# Mutating a nanobody against an Azotobacter adhesin

The target is an adhesin from the Azotobacter group, or possibly one domain of it: MALMALLFSAGTLADNDIRLRNMQLITMSHKTYLQGTGVNISGHDLENVAIDLDILKAGQVVGSRIAEARAIGADEAWRIWLPIDIAGSDGFRVRNIRSTRATSEGTAAH

The starting nanobody, numbered sequentially along its chain, is: EVQLVESGGGVVQPGRSLRLSCAASGFSIDYYGMHWVRQAPGKGLEWIGNIKVEGETVYNPSLKSLVTISRDDSTNTLYLQMNSLRAEDTAIYYCARHFGASGRLDYWGKGTLVTVSS

Co-folded model of the target and the binder:
Amino acid sequence: MALMALLFSAGTLADNDIRLRNMQLITMSHKTYLQGTGVNISGHDLENVAIDLDILKAGQVVGSRIAEARAIGADEAWRIWLPIDIAGSDGFRVRNIRSTRATSEGTAAH
Amino acid sequence: EVQLVESGGGVVQPGRSLRLSCAASGFSIDYYGMHWVRQAPGKGLEWIGNIKVEGETVYNPSLKSLVTISRDDSTNTLYLQMNSLRAEDTAIYYCARHFGASGRLDYWGKGTLVTVSS
């Protein structure tokens, strides 16, 4: 029988291009995942999206992870689902959000 | 499979109001910008407006006093409220899903006909 324990560390972070919503740690069957929603608010297509994360245990950084998305269109949301394989982790902190704006509207053939 | 199905069209008298619905399936409607577009008989496509993922609406300036776009995420449904209908509002009304910075619309419904006549 699997025991589900929900661990929440609420965090909302926006930068110029990406807003994160409903980010939380979820523990199911003794495994912990970071889940949430990213929203591309830049007005540009974004590539190479990376969310740099500190993983916490009792307030101490015990590791780091990167949540990635290869390409997110303008005004599109995507689901973040990241396994956290660090024993006893109970929190997270967004350290940085990185992306590259696409250089054209997707119509340029060169 | 992504599908968009418009409904609520029909024959209405000038001056009346009408609300159109667009039922989405195969994706979550709050994950994409969504648009309403219409095509009057013998005419080209006319953009009505959109609703962004975060809920902001933008309208065609010539229509913005007459229309309101909304959505209900719990029923995965997009709405177009039209007020003070005129004969020139007779058209097939489409909902469509936003794709990319160019504003391309990648999925369209089959449309619902609105006829405004006395």

Every structure and every gain or loss in binding here comes from computation, not from measurement.

## CDR1, CDR2 and the target strand at D75

What does K52->E + V53->H do to the starting nanobody? Both CDR2 residues rest against target D75, and V53 also touches target V39 and E76 while its backbone hydrogen-bonds to D75. The candidate is predicted to bind worse, so the start remains the incumbent, the best design so far. No reliable pose emerges, but glutamate may repel the target's aspartate, and histidine may fit poorly in the valine's place.

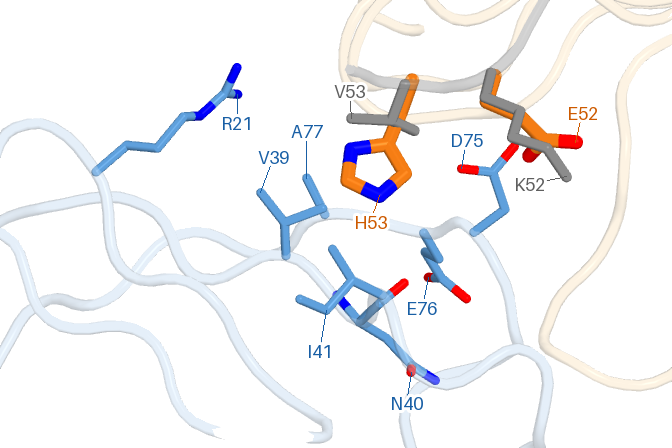
K52->E + V53->H on the earlier pose near target V39, D75 and E76, with old side chains gray, new ones orange and target residues blue. Only one of the repeated predictions is pictured each time, with dashes for its possible hydrogen bonds; the discussion ignores those that don't recur across predictions.

How about Y31->S + H98->G? In CDR1, Y31 lies against target T37, A77 and W78, hydrogen-bonding to T37 and pairing backbones with A77. H98 in CDR3 only grazes target A74 and D75. The modelled interaction gets weaker. The candidate cannot be placed with confidence, though serine plausibly gives up the ring's packing and offers little in return.

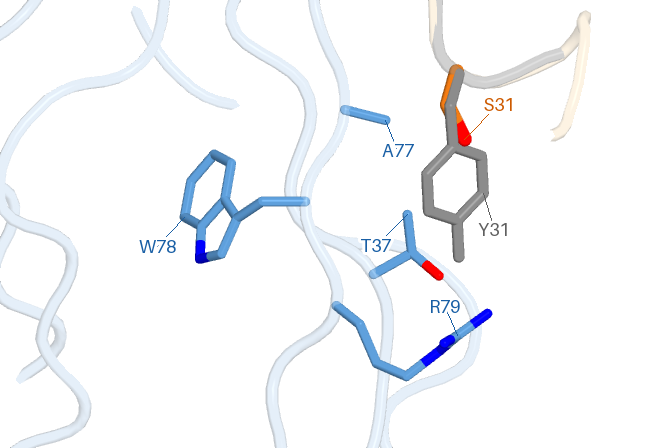
Y31->S on the earlier pose, beside target T37, A77, W78 and R79.

Binder G33 makes a backbone-to-backbone hydrogen bond with target D75, which binder V53 also contacts. What follows from G33->K + V53->N? This candidate is expected to be a weaker binder, and its pose is uncertain. Lysine may crowd the closely paired backbones, while asparagine would put a polar group beside the nonpolar target V39.

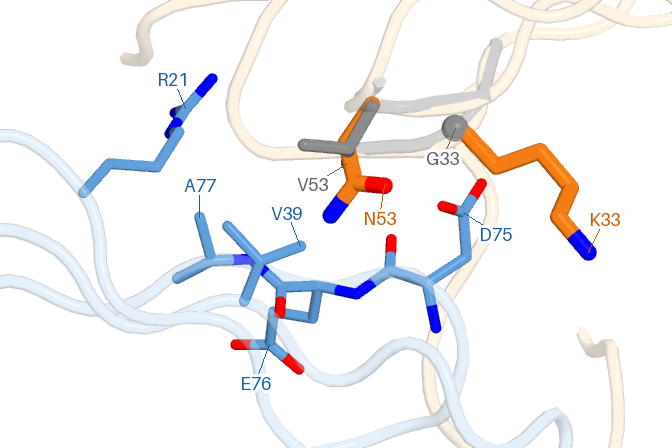
G33->K + V53->N on the earlier pose, near target V39, D75 and E76.

What happens with K52->Y + S102->K, given that K52 leans on target D75 and S102 has no lasting partner? Predicted binding is worse, and the start stays the incumbent. There is no dependable pose to inspect, but removing a positive charge from beside the target's aspartate is one possible cost.

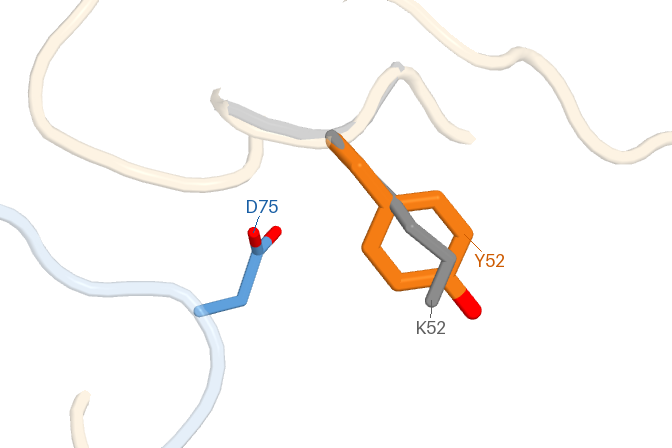
K52->Y on the earlier pose, next to target D75.

## CDR3 and CDR1 along target E76 and A77

Neither F99 nor S102 in CDR3 keeps a steady hold on the target. Does F99->R + S102->Y change anything? The modelled interaction gets much stronger, and both mutations enter the new incumbent.

R99 now lies against target E76 and forms a salt bridge with it, while Y102 touches target S104. Elsewhere, binder D30 gains a salt bridge to target R21, the backbone of binder G100 hydrogen-bonds to target E76, and binder E54 loses its packing against target R19. Giving the acidic E76 a positive partner is the likeliest benefit, although this candidate does not separate the mutations.

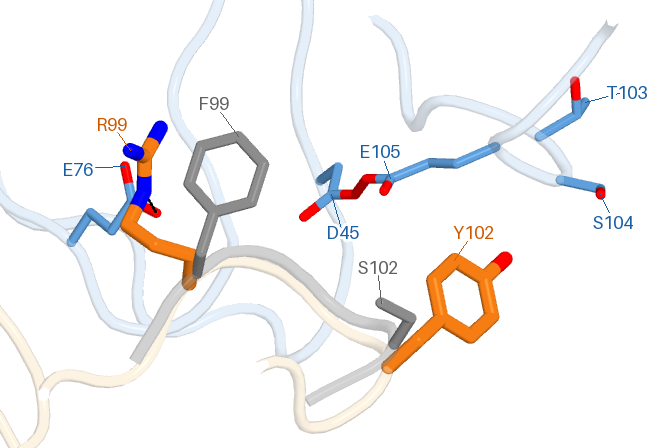
F99->R + S102->Y, with target D45, E76 and S104.

Where does Y31->D + Y102->R lead? It replaces the ring lying against target T37, A77 and W78, along with the ring touching target S104. The candidate is predicted to bind far worse and is dropped.

D31 keeps the backbone bond and packing with target A77, and both it and binder D30 form salt bridges with target R79. D30 leaves target R21, binder E54 regains packing against target R19, and R102 finds no stable partner. The loss could reflect the missing rings or an arginine ill suited to position 102.

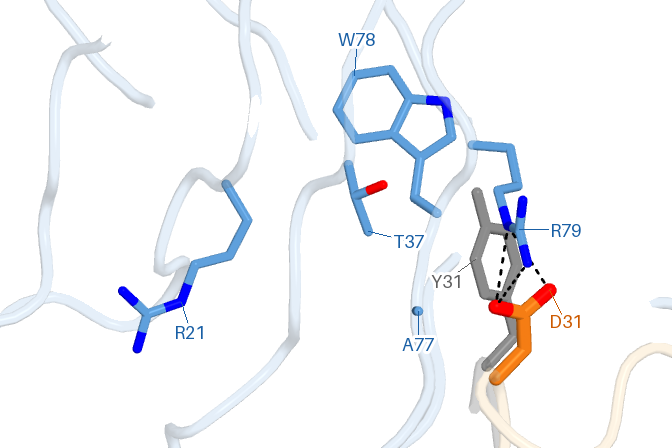
Y31->D among target R21, T37, A77, W78 and R79.

And Y31->G + A101->N? Y31 covers the patch around target A77, while A101 touches target H44 and hydrogen-bonds through its backbone to target D45. A much weaker binder is expected. No trustworthy pose results, but glycine leaves no side chain to engage the patch, and asparagine may fit the target loop less neatly than alanine.

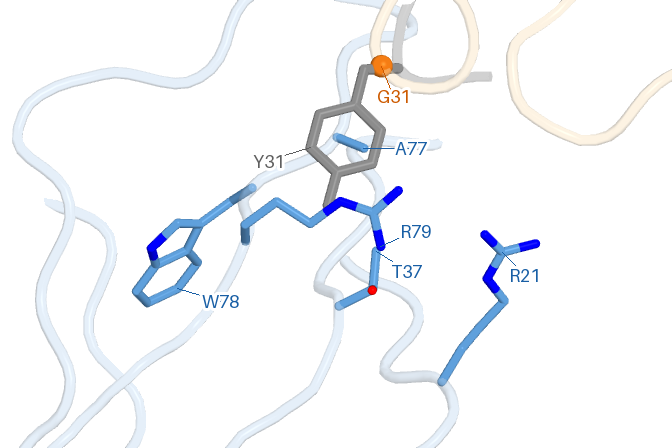
Y31->G, with target T37, A77, W78 and R79.

Binder D30 pairs with target R21, and the backbone of binder G100 bonds to target E76. How does D30->W + G100->Q fare? The modelled interaction gets much weaker, with no clear pose. Tryptophan cannot keep the salt bridge, and a side chain at position 100 may obstruct the close approach that glycine allows.

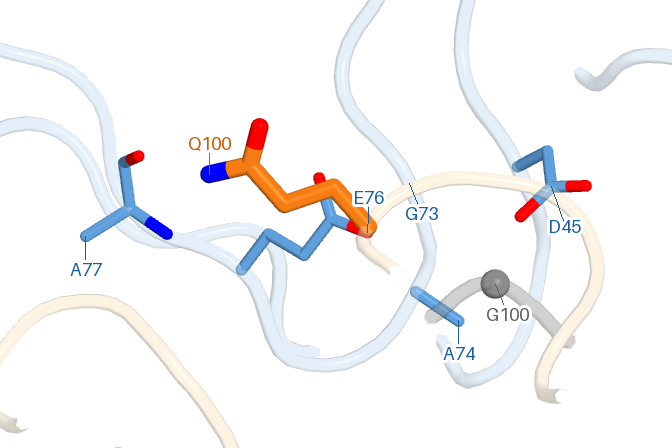
G100->Q on the earlier pose, near target D45, A74 and E76.

What should we expect from S28->F + Y102->S? S28 has no regular contact with the target, and Y102 rests on target S104. The candidate is predicted to bind better and becomes the incumbent, carrying F28 and R99 with serine restored at 102. Neither new residue contacts the target consistently, so the contacts do not explain the gain. The tyrosine does appear dispensable, which points toward R99 as the source of the earlier improvement.

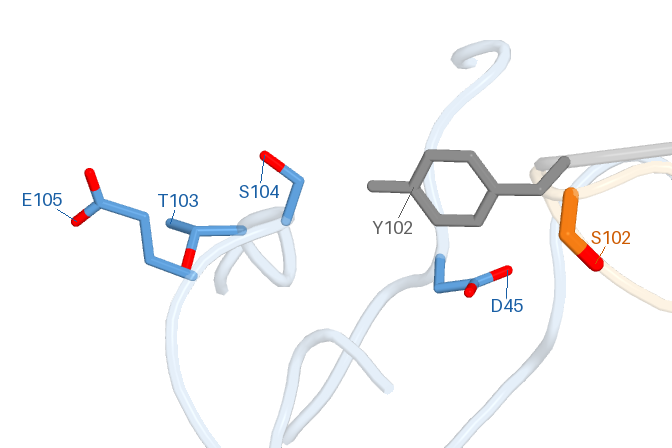
Y102->S, with target D45, T103, S104 and E105.

## Binder A101 and the target loop at H44

What comes of G33->K + A101->R? G33 pairs backbones with target D75, and A101 sits against target H44 with a backbone bond to target D45. The result is expected to be a far weaker binder. K33 touches D75 but loses the backbone pairing, while R101 keeps the D45 bond but leaves H44. Both positions may lack room for a long side chain.

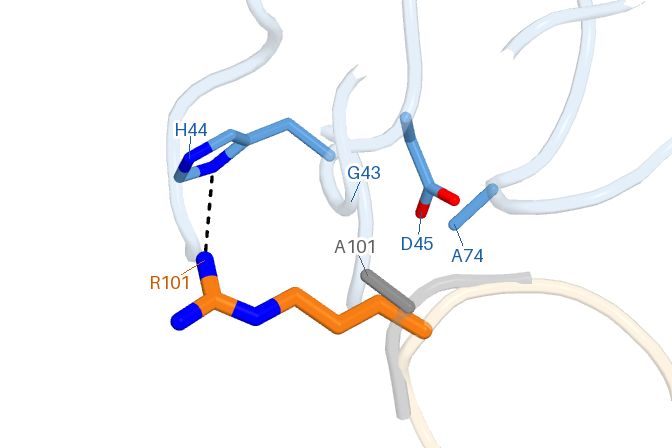
A101->R beside target G43, H44, D45 and A74.

Is the answer different for E54->S + A101->R? A101 again starts against target H44, while E54 forms salt bridges with target R19 and R21 and touches target V39. This candidate too is predicted to bind far worse.

S54 holds none of those contacts, R101 retains only its backbone bond to target D45, and binder G33 loses its pairing with target D75. Leaving the target's arginines without the glutamate probably hurts, although R101 is a suspect in both of these candidates.

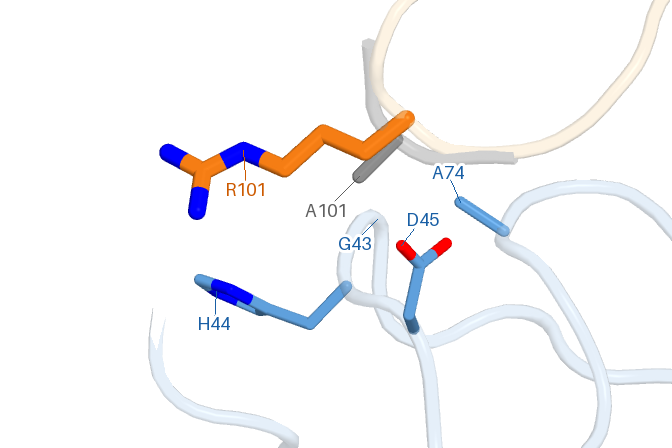
A101->R in this candidate, with target G43, H44, D45 and A74.

## The CDR1 and CDR3 sides of the interface

Y31 hydrogen-bonds to target T37 and lies against target A77 and W78, while H98 merely brushes target A74 and E76. What does Y31->D + H98->G do here? The modelled interaction gets stronger, so D31 and G98 join F28 and R99 in the incumbent.

D31 preserves the backbone bond and packing with target A77 and adds packing and a salt bridge with target R79. Binder F28 now rests against R79 too, and binder D30 forms a salt bridge with it. Binder E54 regains packing against target R19, while G98 scarcely reaches target E76.

Acidic groups and an aromatic ring are natural partners for arginine, which may explain the gain. Yet Y31->D earlier belonged to a candidate predicted to bind far worse, so context matters: F28, G98 or the absence of R102 could each make the difference.

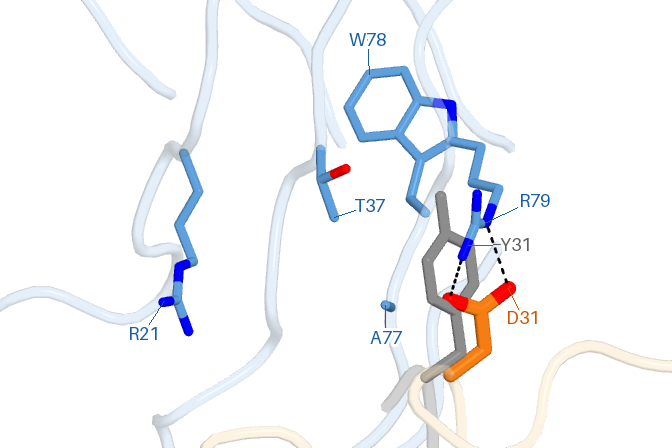
Y31->D, with target T37, A77, W78 and R79.

How does the incumbent respond to D30->M + G100->I, with D30 paired to target R79 and the G100 backbone bonded to target E76? Predicted binding is much worse, and the pose is unresolved. Methionine removes a charge facing the arginine, and branched isoleucine may prevent a backbone shape that glycine adopts easily.

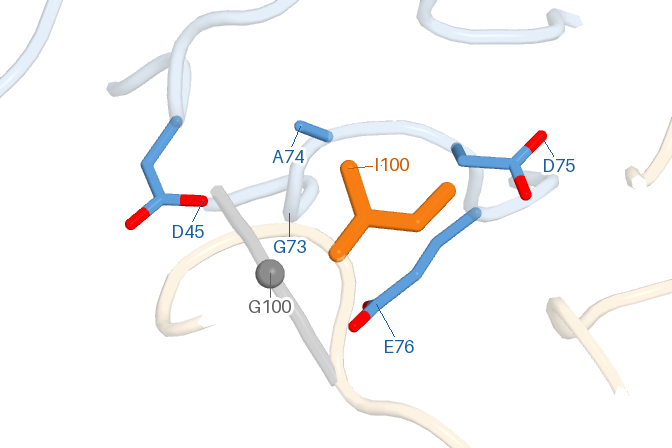
G100->I on the earlier pose, near target D45, A74, D75 and E76.

Does I29->V + S102->D matter, when neither binder residue has a steady target contact? The candidate is expected to be a much weaker binder. The new residues also lack steady contacts, but the pose shifts. Direct contacts offer no explanation; a change in the internal support of CDR1 or in the charge of CDR3 might be responsible.

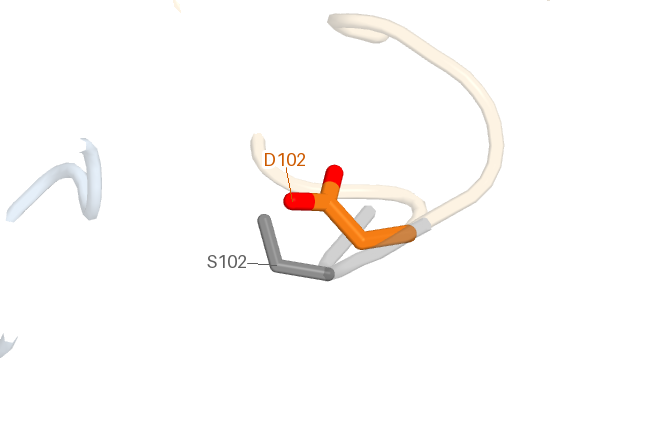
S102->D, with the old binder laid onto the new pose and no target residue near enough to draw.

## The binder loops around target D75 and E76

What about K52->H + V53->A? K52 adjoins target D75, and V53 nestles among target V39, D75 and E76. The modelled interaction becomes far weaker, and no convincing pose is found. Histidine is mostly uncharged at neutral pH and alanine is smaller than valine, so both attraction and packing may suffer.

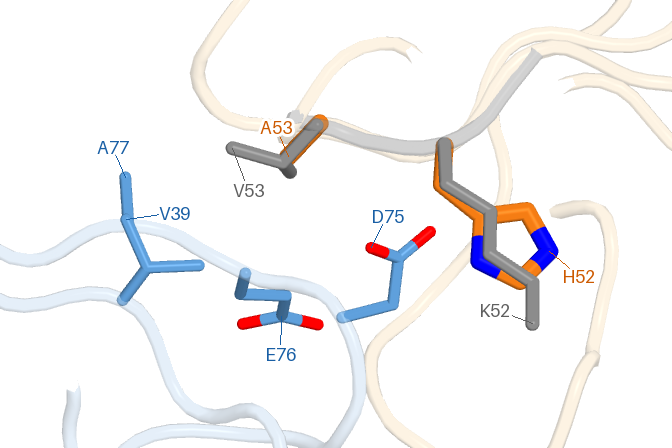
K52->H + V53->A on the earlier pose, with target V39, D75 and E76.

Binder E54 touches target V39 and pairs with target R19 and R21, while binder G100 bonds to target E76. What is the effect of E54->W + G100->M? The candidate is predicted to bind much worse. Its placement is unreliable, but tryptophan forfeits the salt bridges, and methionine may crowd the backbone contact.

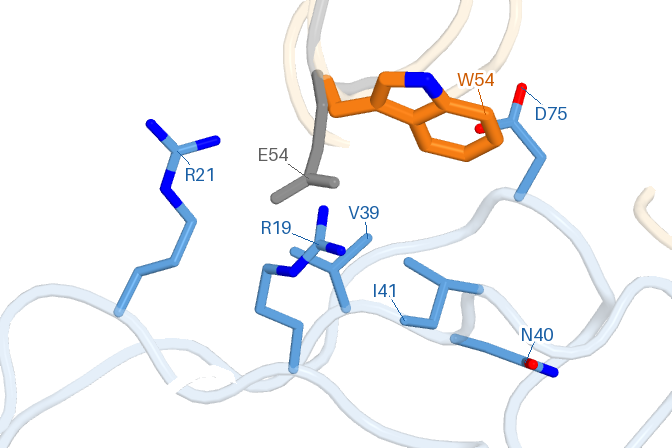
E54->W on the earlier pose, beside target R19, R21 and V39.

How does K52->D + R99->L play out, where K52 touches target D75 and R99 forms a salt bridge with target E76? A far weaker binder is expected. Without a credible pose the reason is an inference: the acidic stretch of the target loses its positive partners and would face a negative charge instead.

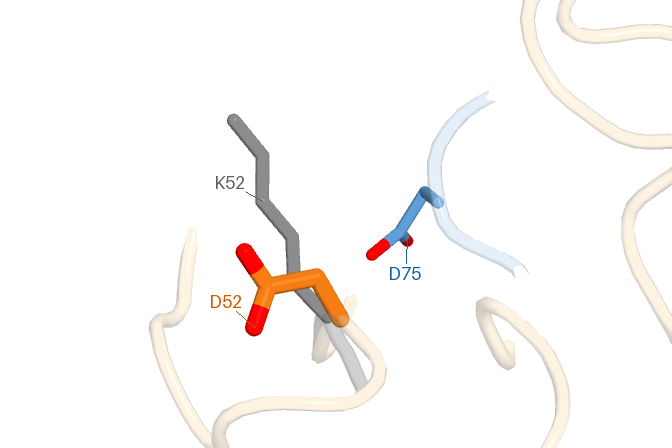
K52->D on the earlier pose, next to target D75.

What does D31->Y + G100->D bring? D31 engages target A77 and R79, and the G100 backbone bonds to target E76. The modelled interaction gets much weaker, leaving the incumbent in place. The pose is in doubt, but tyrosine was accommodated at 31 in earlier incumbents, so suspicion falls more on an aspartate beside target E76. Losing the salt bridge to target R79 may add to the cost.

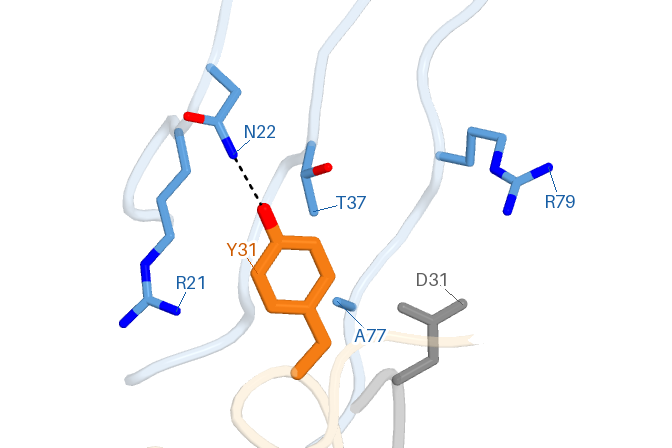
D31->Y, with target R21, T37, A77 and R79.

## The whole interface

The best design overall carries S28->F + Y31->D + H98->G + F99->R. It is predicted to bind far better than the start, and its interface is modelled with confidence.

Its sequence is: EVQLVESGGGVVQPGRSLRLSCAASGFFIDDYGMHWVRQAPGKGLEWIGNIKVEGETVYNPSLKSLVTISRDDSTNTLYLQMNSLRAEDTAIYYCARGRGASGRLDYWGKGTLVTVSS

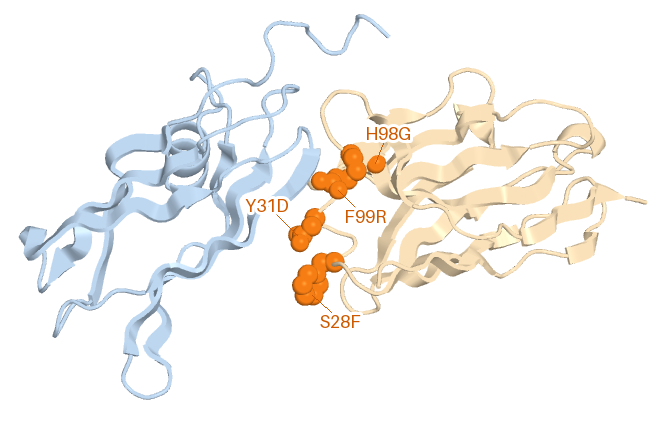
The final complex, with the target pale blue, the binder pale orange and side chains that differ from the start as orange spheres.

What does this target want from a binder? The predictions favor backbone hydrogen bonds along the target strand from D75 to A77, supplied by binder positions 31, 33, 53 and 100, with complementary charges around them. Positive K52 and R99 on the binder face target D75 and E76. Negative E54 on the binder meets target R19 and R21, while binder D30 and D31, together with the F28 ring, gather around target R79. Tyrosine also serves at 31, and aspartate is favored there only in the design that has F28, G98 and S102.

Where the chains come close, the predictions favor compact binder residues: glycine at 33 and 100, valine at 53 against target V39, and alanine at 101 against target H44. They disfavor adding bulk at these positions, trimming V53, removing the charges at 30, 52, 54 or 99, and placing either charge at 102. Because every candidate changes two residues at once, these preferences are inferences from combinations, and are firmest where several substitutions at one position point the same way.